Mutating a nanobody against a Clostridium DUF1659 protein

The target is a DUF1659 domain-containing protein from Clostridium.

Target sequence: MAVTSNINKRQLSLNYATLNSKGKQINKSINFKNIDTAASLDNIYYIGNEISKLLSVTISNIATVDNSTITA

Starting nanobody, numbered sequentially along the chain: QVQLVESGGGMVQPGGSLRLSCAASGFTSSSSAASWVRRAPGKGPEWVSVIIESYGLISYADSVEGRFTISRDNAKNTLYLQMNSLKPEDTALYYCARLEYDGGGSYSYWGQGTQVTVSS

In silico complex, binder last:
Amino acid sequence: MAVTSNINKRQLSLNYATLNSKGKQINKSINFKNIDTAASLDNIYYIGNEISKLLSVTISNIATVDNSTITA
Amino acid sequence: QVQLVESGGGMVQPGGSLRLSCAASGFTSSSSAASWVRRAPGKGPEWVSVIIESYGLISYADSVEGRFTISRDNAKNTLYLQMNSLKPEDTALYYCARLEYDGGGSYSYWGQGTQVTVSS
Repeated sequence: MAVTSNINKRQLSLNYATLNSKGKQINKSINFKNIDTAASLDNIYYIGNEISKLLSVTISNIATVDNSTITA
Repeated sequence: QVQLVESGGGMVQPGGSLRLSCAASGFTSSSSAASWVRRAPGKGPEWVSVIIESYGLISYADSVEGRFTISRDNAKNTLYLQMNSLKPEDTALYYCARLEYDGGGSYSYWGQGTQVTVSS
């Protein structure tokens, strides 16, 4: 009987740099919960870029944070 | 000449409610990504909520989830933010932002903001 893994929750994380009140660069992230686990990475990447344009931030990277269930 | 005008801000007591409006004019797209962003005194901008109808995405910052609801009336070209159970921490200047598409790219546009003050 094979052990399998299945993603049951996915978050999208947009990481970007901005300036604090002293003009120093700091890193921040915007997190989106409850991303459809069936959504393609192409669509997720496209959404991340659309949001970066909307917020006028330069995204350093786009990432997912996944929770997986392991069963046998 | 694209414009976004926020309204509906004001002073409320903790636990109160307000509904912010963002009226858009000059946009050629009726379905586009839109967001609410707030700036508290002495702080940088904080993302509050985003709606991207083409992907069925509505999302909120953790600090407001369960209390705020973003919605849109495309016939009136107006974005809304329903704010319930307001806390002093929600005091800020609230901006709306929206993308416009021109075939060669997309551009973000911002309003001038509407002030929300929550104090006892």

All structures and changes in binding described here are computed predictions, not laboratory measurements.

The first variant has glycine in place of Tyr55, in the binder's CDR2, and its predicted grip on the target loosens. The tyrosine rests against Tyr46 and Ile47 on a target helix, and without it the binder has no reliable placement. Lost packing and a more flexible loop may both contribute. The starting design stays.

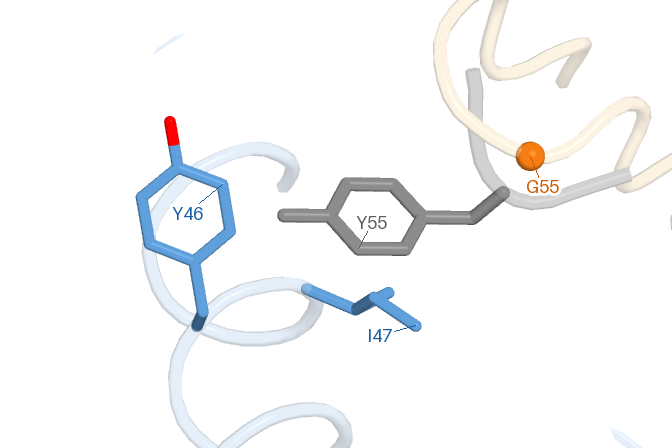
Glycine in place of Tyr55, overlaid on the earlier pose near target Tyr46 and Ile47, with the old residue gray, the new one orange and the target's residues blue. Each close-up shows one of several predicted models, with close polar atoms joined by dashes; the text counts only contacts that most of the models share.

Introduced into the starting design, phenylalanine in place of Tyr55, histidine in place of Leu99 and methionine in place of Ser106 produce a predicted loss in binding. In CDR3, Leu99 originally lies against target Glu50, Lys53 and Leu54, while Ser106 hydrogen-bonds to that lysine. Methionine lacks serine's hydroxyl and histidine is more polar than leucine, but the new complex is too uncertain to show which change matters.

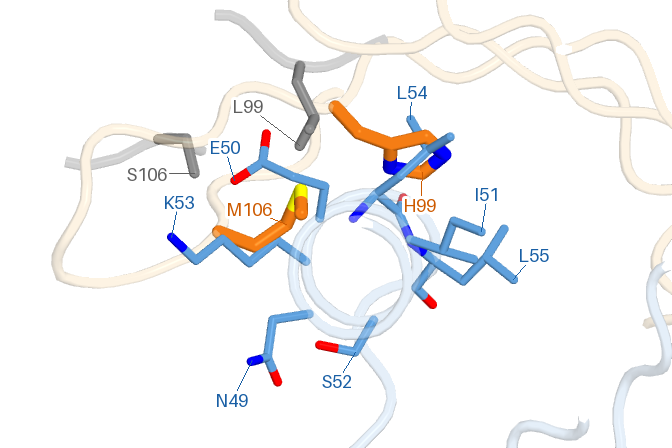
Methionine in place of Ser106 and histidine in place of Leu99, overlaid on the earlier pose near target Glu50, Lys53 and Leu54.

A variant with lysine in place of Ala34 and asparagine in place of both Ser35 and Ser108 is predicted to engage the target less strongly than the start. All three original residues lie by target Leu54, Ala34 only grazing it, and Ser108 hydrogen-bonds to target Ser56 and the Lys53 backbone. Larger polar groups may fit poorly here, though their contacts cannot be read reliably.

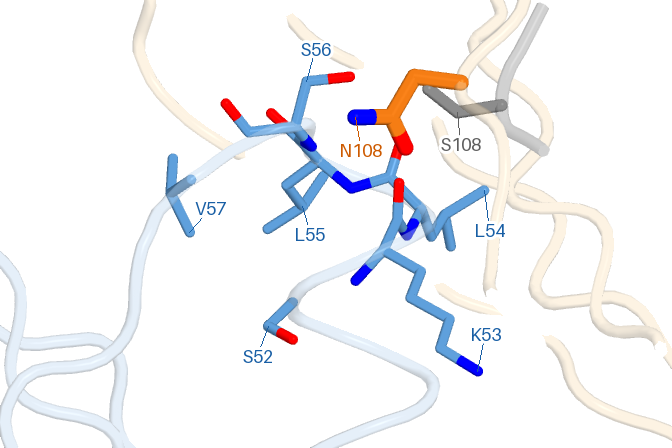
Asparagine in place of Ser108, overlaid on the earlier pose near target Lys53, Leu54 and Ser56.

With isoleucine in place of Ala34, leucine in place of Val50, and phenylalanine in place of both Tyr55 and Ser108, predicted affinity comes out behind the start. Val50 originally touches target Phe32, and phenylalanine cannot make the hydrogen bonds of the Ser108 hydroxyl. The variant has no dependable binding geometry, so the cause stays open.

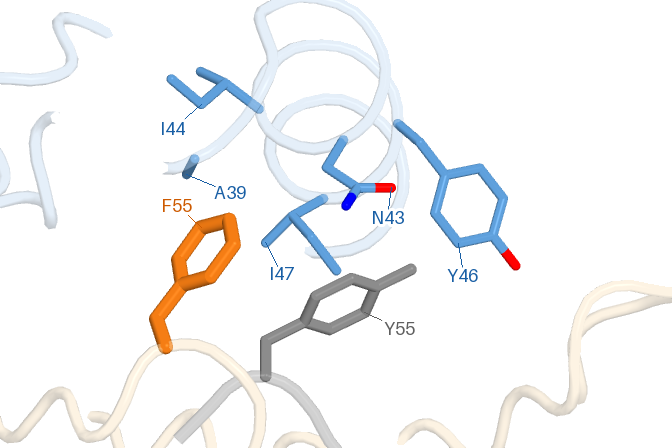
Phenylalanine in place of Tyr55, near target Ala39, Ile44, Tyr46 and Ile47.

With phenylalanine in place of Tyr55, arginine in place of Ser59 and serine in place of Arg98, modelled binding is weaker than for the start. Ser59 originally sits against target Phe32 and Arg98 skims target Leu54; the new contacts are uncertain. Phe55 recurs in these variants, but never alone, so it cannot take the blame.

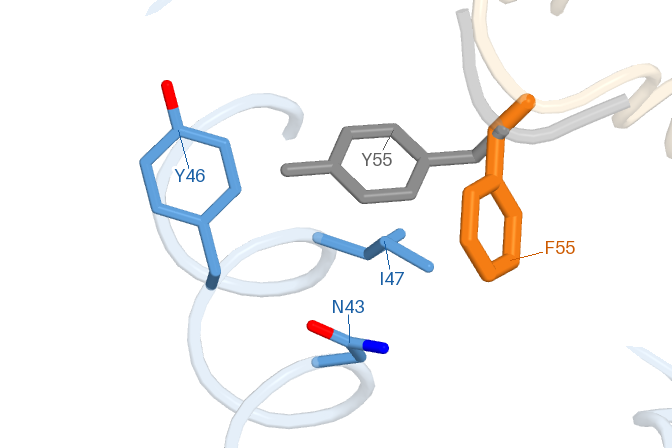
Phenylalanine in place of Tyr55, overlaid on the earlier pose near target Asn43, Tyr46 and Ile47.

With phenylalanine in place of Ala97, the predicted grip loosens. This alanine, at the base of CDR3, only just reaches target Leu54. A rigid ring may be too bulky for the space, although the variant's placement is too doubtful to confirm a clash.

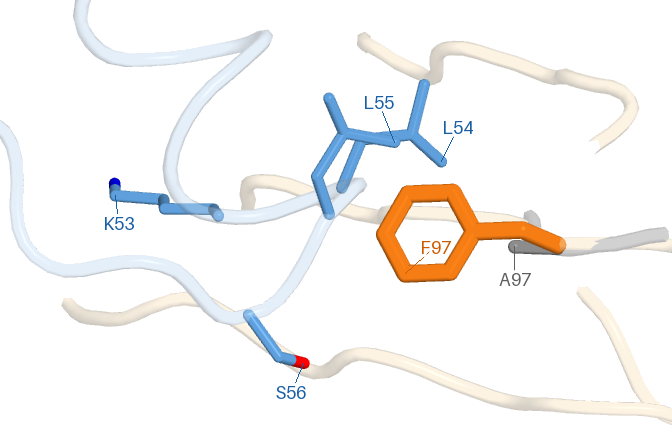
Phenylalanine in place of Ala97, overlaid on the earlier pose near target Lys53 through Ser56.

Introduced together, aspartate in place of Ala34, phenylalanine in place of Ser35, tryptophan in place of Leu99 and lysine in place of Tyr101 produce a predicted loss in binding. Ser35, in CDR1, and Leu99 both touch target Leu54, so two large rings may crowd it, but the new contacts are unresolved. The start remains the best design so far.

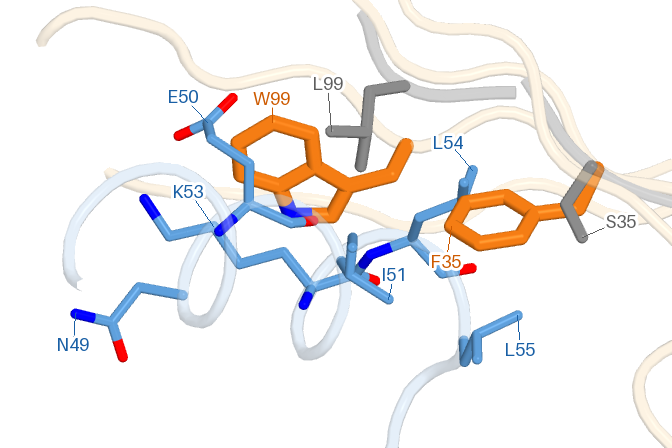
Tryptophan in place of Leu99 and phenylalanine in place of Ser35, overlaid on the earlier pose near target Glu50, Lys53 and Leu54.

The variant with methionine in place of Tyr101 is predicted to engage the target far more strongly than the start. The CDR3 tyrosine hydrogen-bonds to target Glu50, whereas methionine lies across Tyr46, Ile47 and Glu50. A flexible nonpolar chain appears to suit this helix face. Binder Ile52 also gains target Phe32 and Ile47, and binder Tyr55 gains target Ala39. Binder Ser108 loses its bond to the target Lys53 backbone, and binder Trp110 leaves target Leu55. Met101 is carried forward.

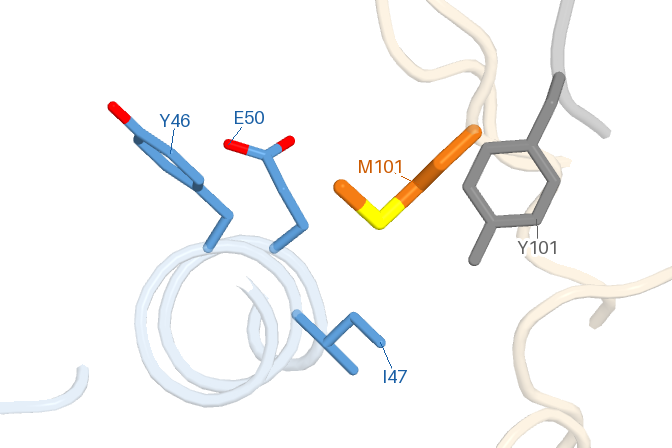
Methionine in place of Tyr101, with the old binder overlaid on the new pose, near target Tyr46, Ile47 and Glu50.

With aspartate in place of Ser108, predicted affinity comes out far behind the best design so far. This CDR3 serine rests against target Lys53, so an acid might seem a natural partner, but no trustworthy complex emerges. The cost of stripping water from the carboxylate may outweigh any attraction.

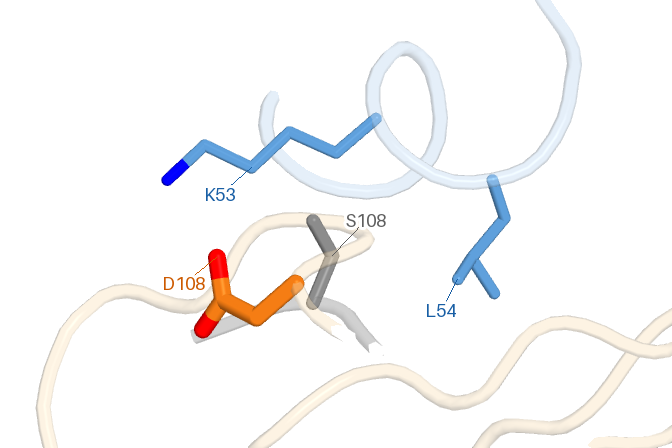
Aspartate in place of Ser108, overlaid on the earlier pose near target Lys53 and Leu54.

With alanine in place of Leu57, in CDR2, computed binding is about the same as for the best design so far. Alanine keeps the contact with target Phe32 and gives up Ile35. Binder Tyr55 picks up that isoleucine and binder Leu99 gains target Lys53, which may compensate. The mutation is not adopted here.

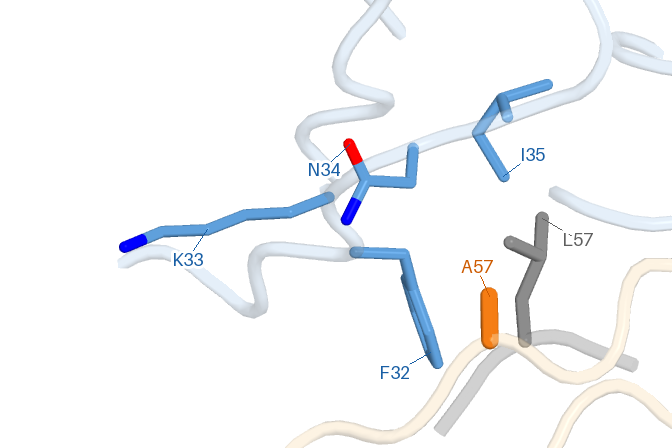
Alanine in place of Leu57, near target Phe32 and Ile35.

With leucine in place of both Ile52 and Met101, and threonine in place of Gly105, the predicted grip tightens. In CDR2, Leu52 keeps target Phe32 and Ile47 but loses Ile51. In CDR3, Leu101 covers the same residues as methionine, and Thr105 hydrogen-bonds through its backbone to target Tyr46, where glycine has no lasting contact. Binder Leu99 and Trp110 also gain contacts with target Lys53. No single mutation can be credited, and all three are carried forward.

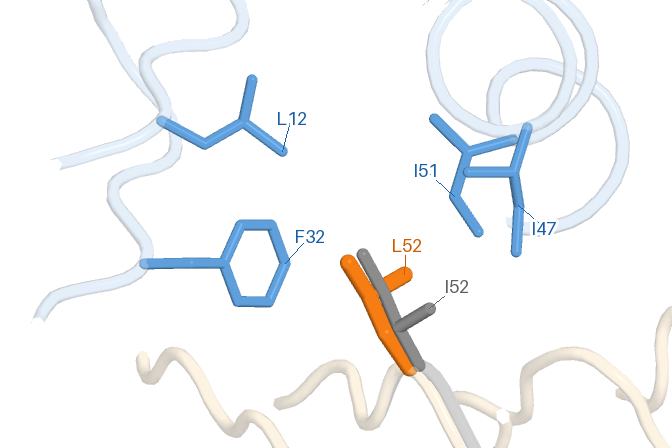
Leucine in place of Ile52, near target Phe32, Ile47 and Ile51.

Introduced into this new design, leucine in place of Tyr55 produces a large predicted loss in binding. The tyrosine now leans on target Ile44, whereas leucine finds no consistent partner. Binder Leu101 also loses target Ile47 and Glu50, and binder Thr105 loses its bond to target Tyr46, suggesting that this CDR2 position helps seat CDR3.

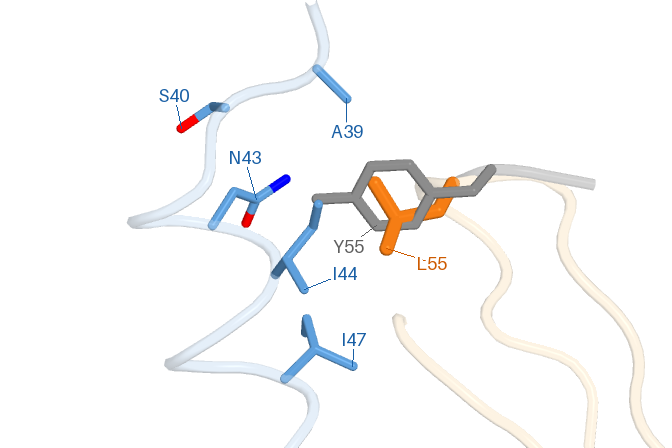
Leucine in place of Tyr55, near target Ala39, Ile44 and Ile47.

A variant with leucine in place of Tyr55, lysine in place of Gly56, alanine in place of Leu57 and leucine in place of Asp102 is predicted to engage the target more strongly than the best design so far. Leu55 now nestles among target Ile35, Ile44 and Ile47, and its backbone hydrogen-bonds to that of target Asp36. Lys56 adds packing and a salt bridge with that aspartate, which glycine lacks. Ala57 retains target Phe32 and Ile35, and position 102 still only brushes target Tyr46. Since Leu55 alone is unfavorable, its fit seems to depend on the accompanying mutations, perhaps through a resettled CDR2. All four are carried forward.

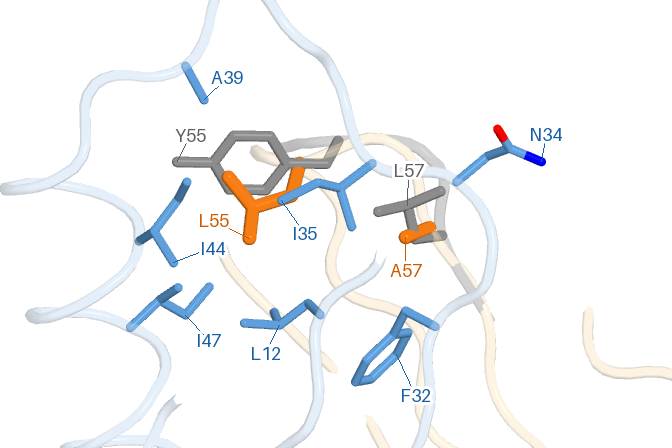
Leucine in place of Tyr55 and alanine in place of Leu57, near target Phe32, Ile35, Ile44 and Ile47.

With isoleucine in place of Ser54, arginine in place of Lys56, lysine in place of Ala97 and aspartate in place of Ser108, predicted affinity comes out behind the best design so far. Locally, little looks amiss: Ile54 meets target Ile47, Arg56 keeps the salt bridge though not the packing, Lys97 bonds to the target Lys53 backbone, and Asp108 stays against that lysine. However, binder Val50, Leu52 and Leu99 all lose target Ile51, with Val50 gaining target Leu55 instead. That lost nonpolar packing may outweigh the additions.

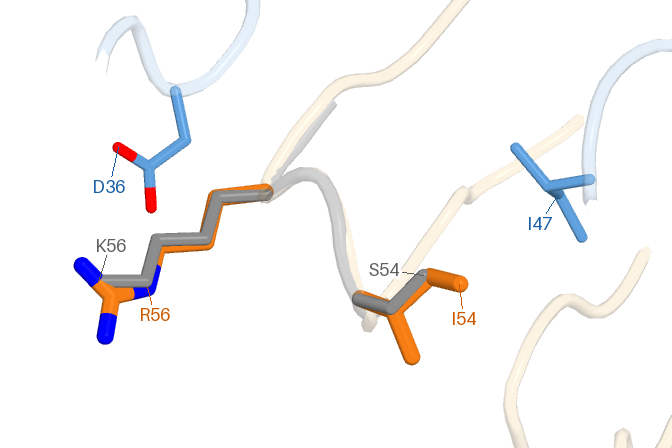
Arginine in place of Lys56 and isoleucine in place of Ser54, near target Asp36 and Ile47.

With aspartate in place of both Leu55 and Ser59, and glutamate in place of Leu101, modelled binding is far weaker than for the best design so far. The two leucines cover largely nonpolar surface, and Ser59 touches target Phe32 while bonding to the target Asn31 backbone. The variant cannot be placed reliably, but its acids would probably be costly to bury and could repel target Asp36 and Glu50.

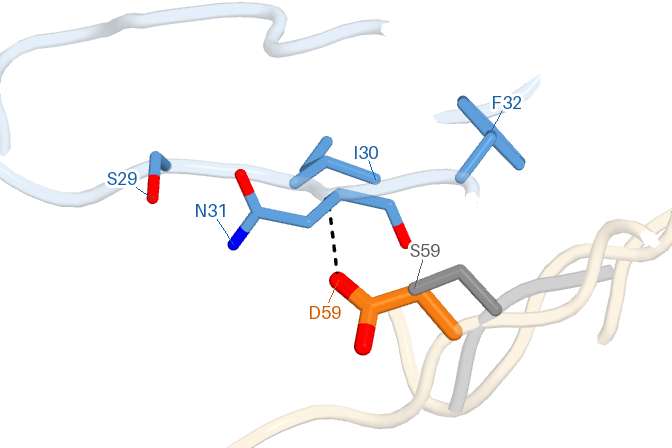
Aspartate in place of Ser59, near target Asn31 and Phe32.

With valine in place of Leu52, tyrosine in place of Leu55 and phenylalanine in place of Leu101, the predicted grip loosens sharply. Val52 no longer reaches target Ile47. Tyr55 gains target Ala39 but loses Ile44 and the backbone bond to Asp36, and Phe101 merely grazes target Tyr46. Binder Lys56 also loses its salt bridge, and binder Val50 leaves target Ile51. The rings may fit this arrangement less well than leucines, though no mutation is isolated.

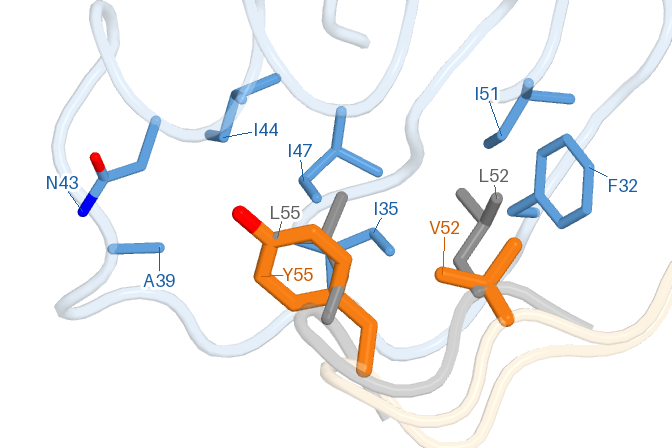
Tyrosine in place of Leu55 and valine in place of Leu52, near target Phe32, Ile35, Ile47 and Ile51.

Introduced into the best design so far, arginine in place of Gly104 produces no net change in predicted binding. A glancing CDR3 contact with target Tyr46 becomes a hydrogen bond from the binder's backbone, while the arginine side chain appears to add little. Gly104 stays.

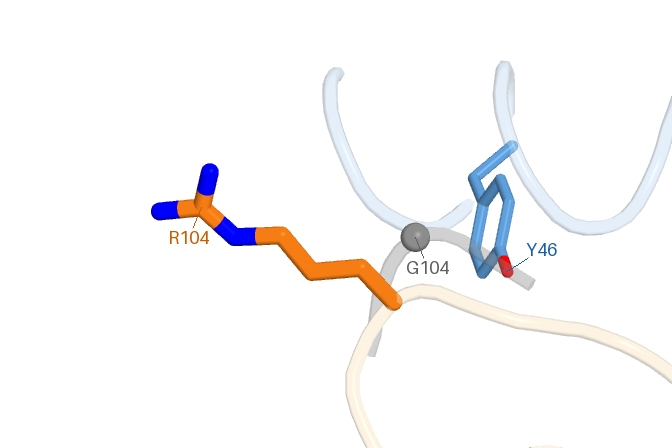
Arginine in place of Gly104, near target Tyr46.

The variant with valine in place of Leu99 is predicted to engage the target far less strongly than the best design so far. Leucine spans target Glu50, Ile51, Lys53 and Leu54, while the shorter valine reaches only Leu54. Binder Leu55 also loses target Ile35, and binder Thr105 its bond to target Tyr46. Leucine's reach therefore seems to steady the wider interface.

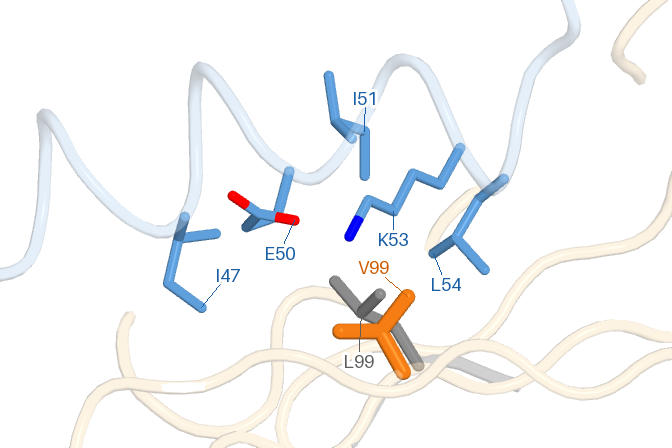
Valine in place of Leu99, near target Glu50, Ile51, Lys53 and Leu54.

With tyrosine in place of both Leu52 and Lys56, and leucine in place of both Ala97 and Thr105, predicted affinity comes out far behind the best design so far. Tyrosine cannot keep the salt bridge to target Asp36, and added bulk at 52 and 97 may crowd target Phe32 and Leu54. The complex is too uncertain to separate these possibilities.

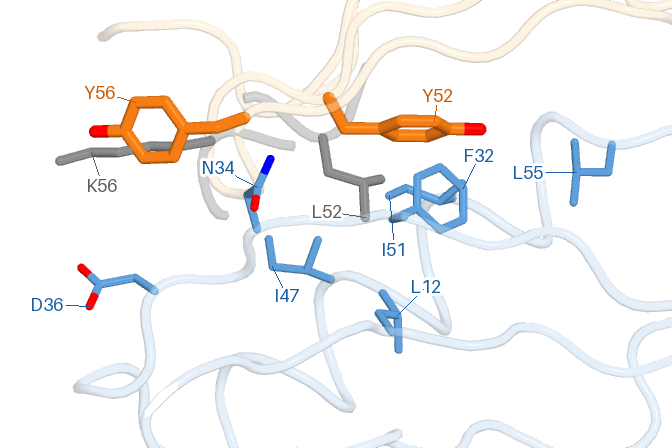
Tyrosine in place of Leu52 and Lys56, near target Phe32, Asp36, Ile47 and Ile51.

The best design overall carries Leu52, Leu55, Lys56, Ala57, Leu101, Leu102 and Thr105. It is predicted to bind far more strongly than the start, with moderate confidence in its modelled interface.

Final sequence: QVQLVESGGGMVQPGGSLRLSCAASGFTSSSSAASWVRRAPGKGPEWVSVILESLKAISYADSVEGRFTISRDNAKNTLYLQMNSLKPEDTALYYCARLELLGGTSYSYWGQGTQVTVSS

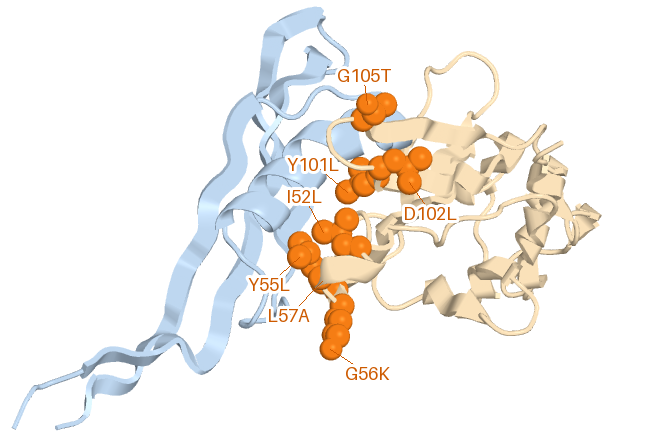
The final complex, with the target pale blue, the binder pale orange and side chains that differ from the start as orange spheres.

The predictions favor aliphatic side chains over the target's nonpolar face. In CDR3, Leu99 spans the target helix from Glu50 to Leu54, and methionine or leucine at 101 covers target Tyr46, Ile47 and Glu50. In CDR2, Val50 and Leu52 meet target Phe32 and Ile51. Binder Leu55 fits among target Ile35, Ile44 and Ile47, but is favored only in the combination that includes Ala57, Leu102 and Lys56, the last pairing with target Asp36. Around this core, binder Ser35, Trp47, Ser59, Thr105, Ser106 and Trp110 supply hydrogen bonds.

The predictions disfavor shortening Leu99 to valine, glycine or an unaccompanied leucine at 55, phenylalanine at 97 and aspartate at 108. Acids at 55, 59 and 101 and a large ring at 52 also look unfavorable, though that evidence comes only from combined mutations.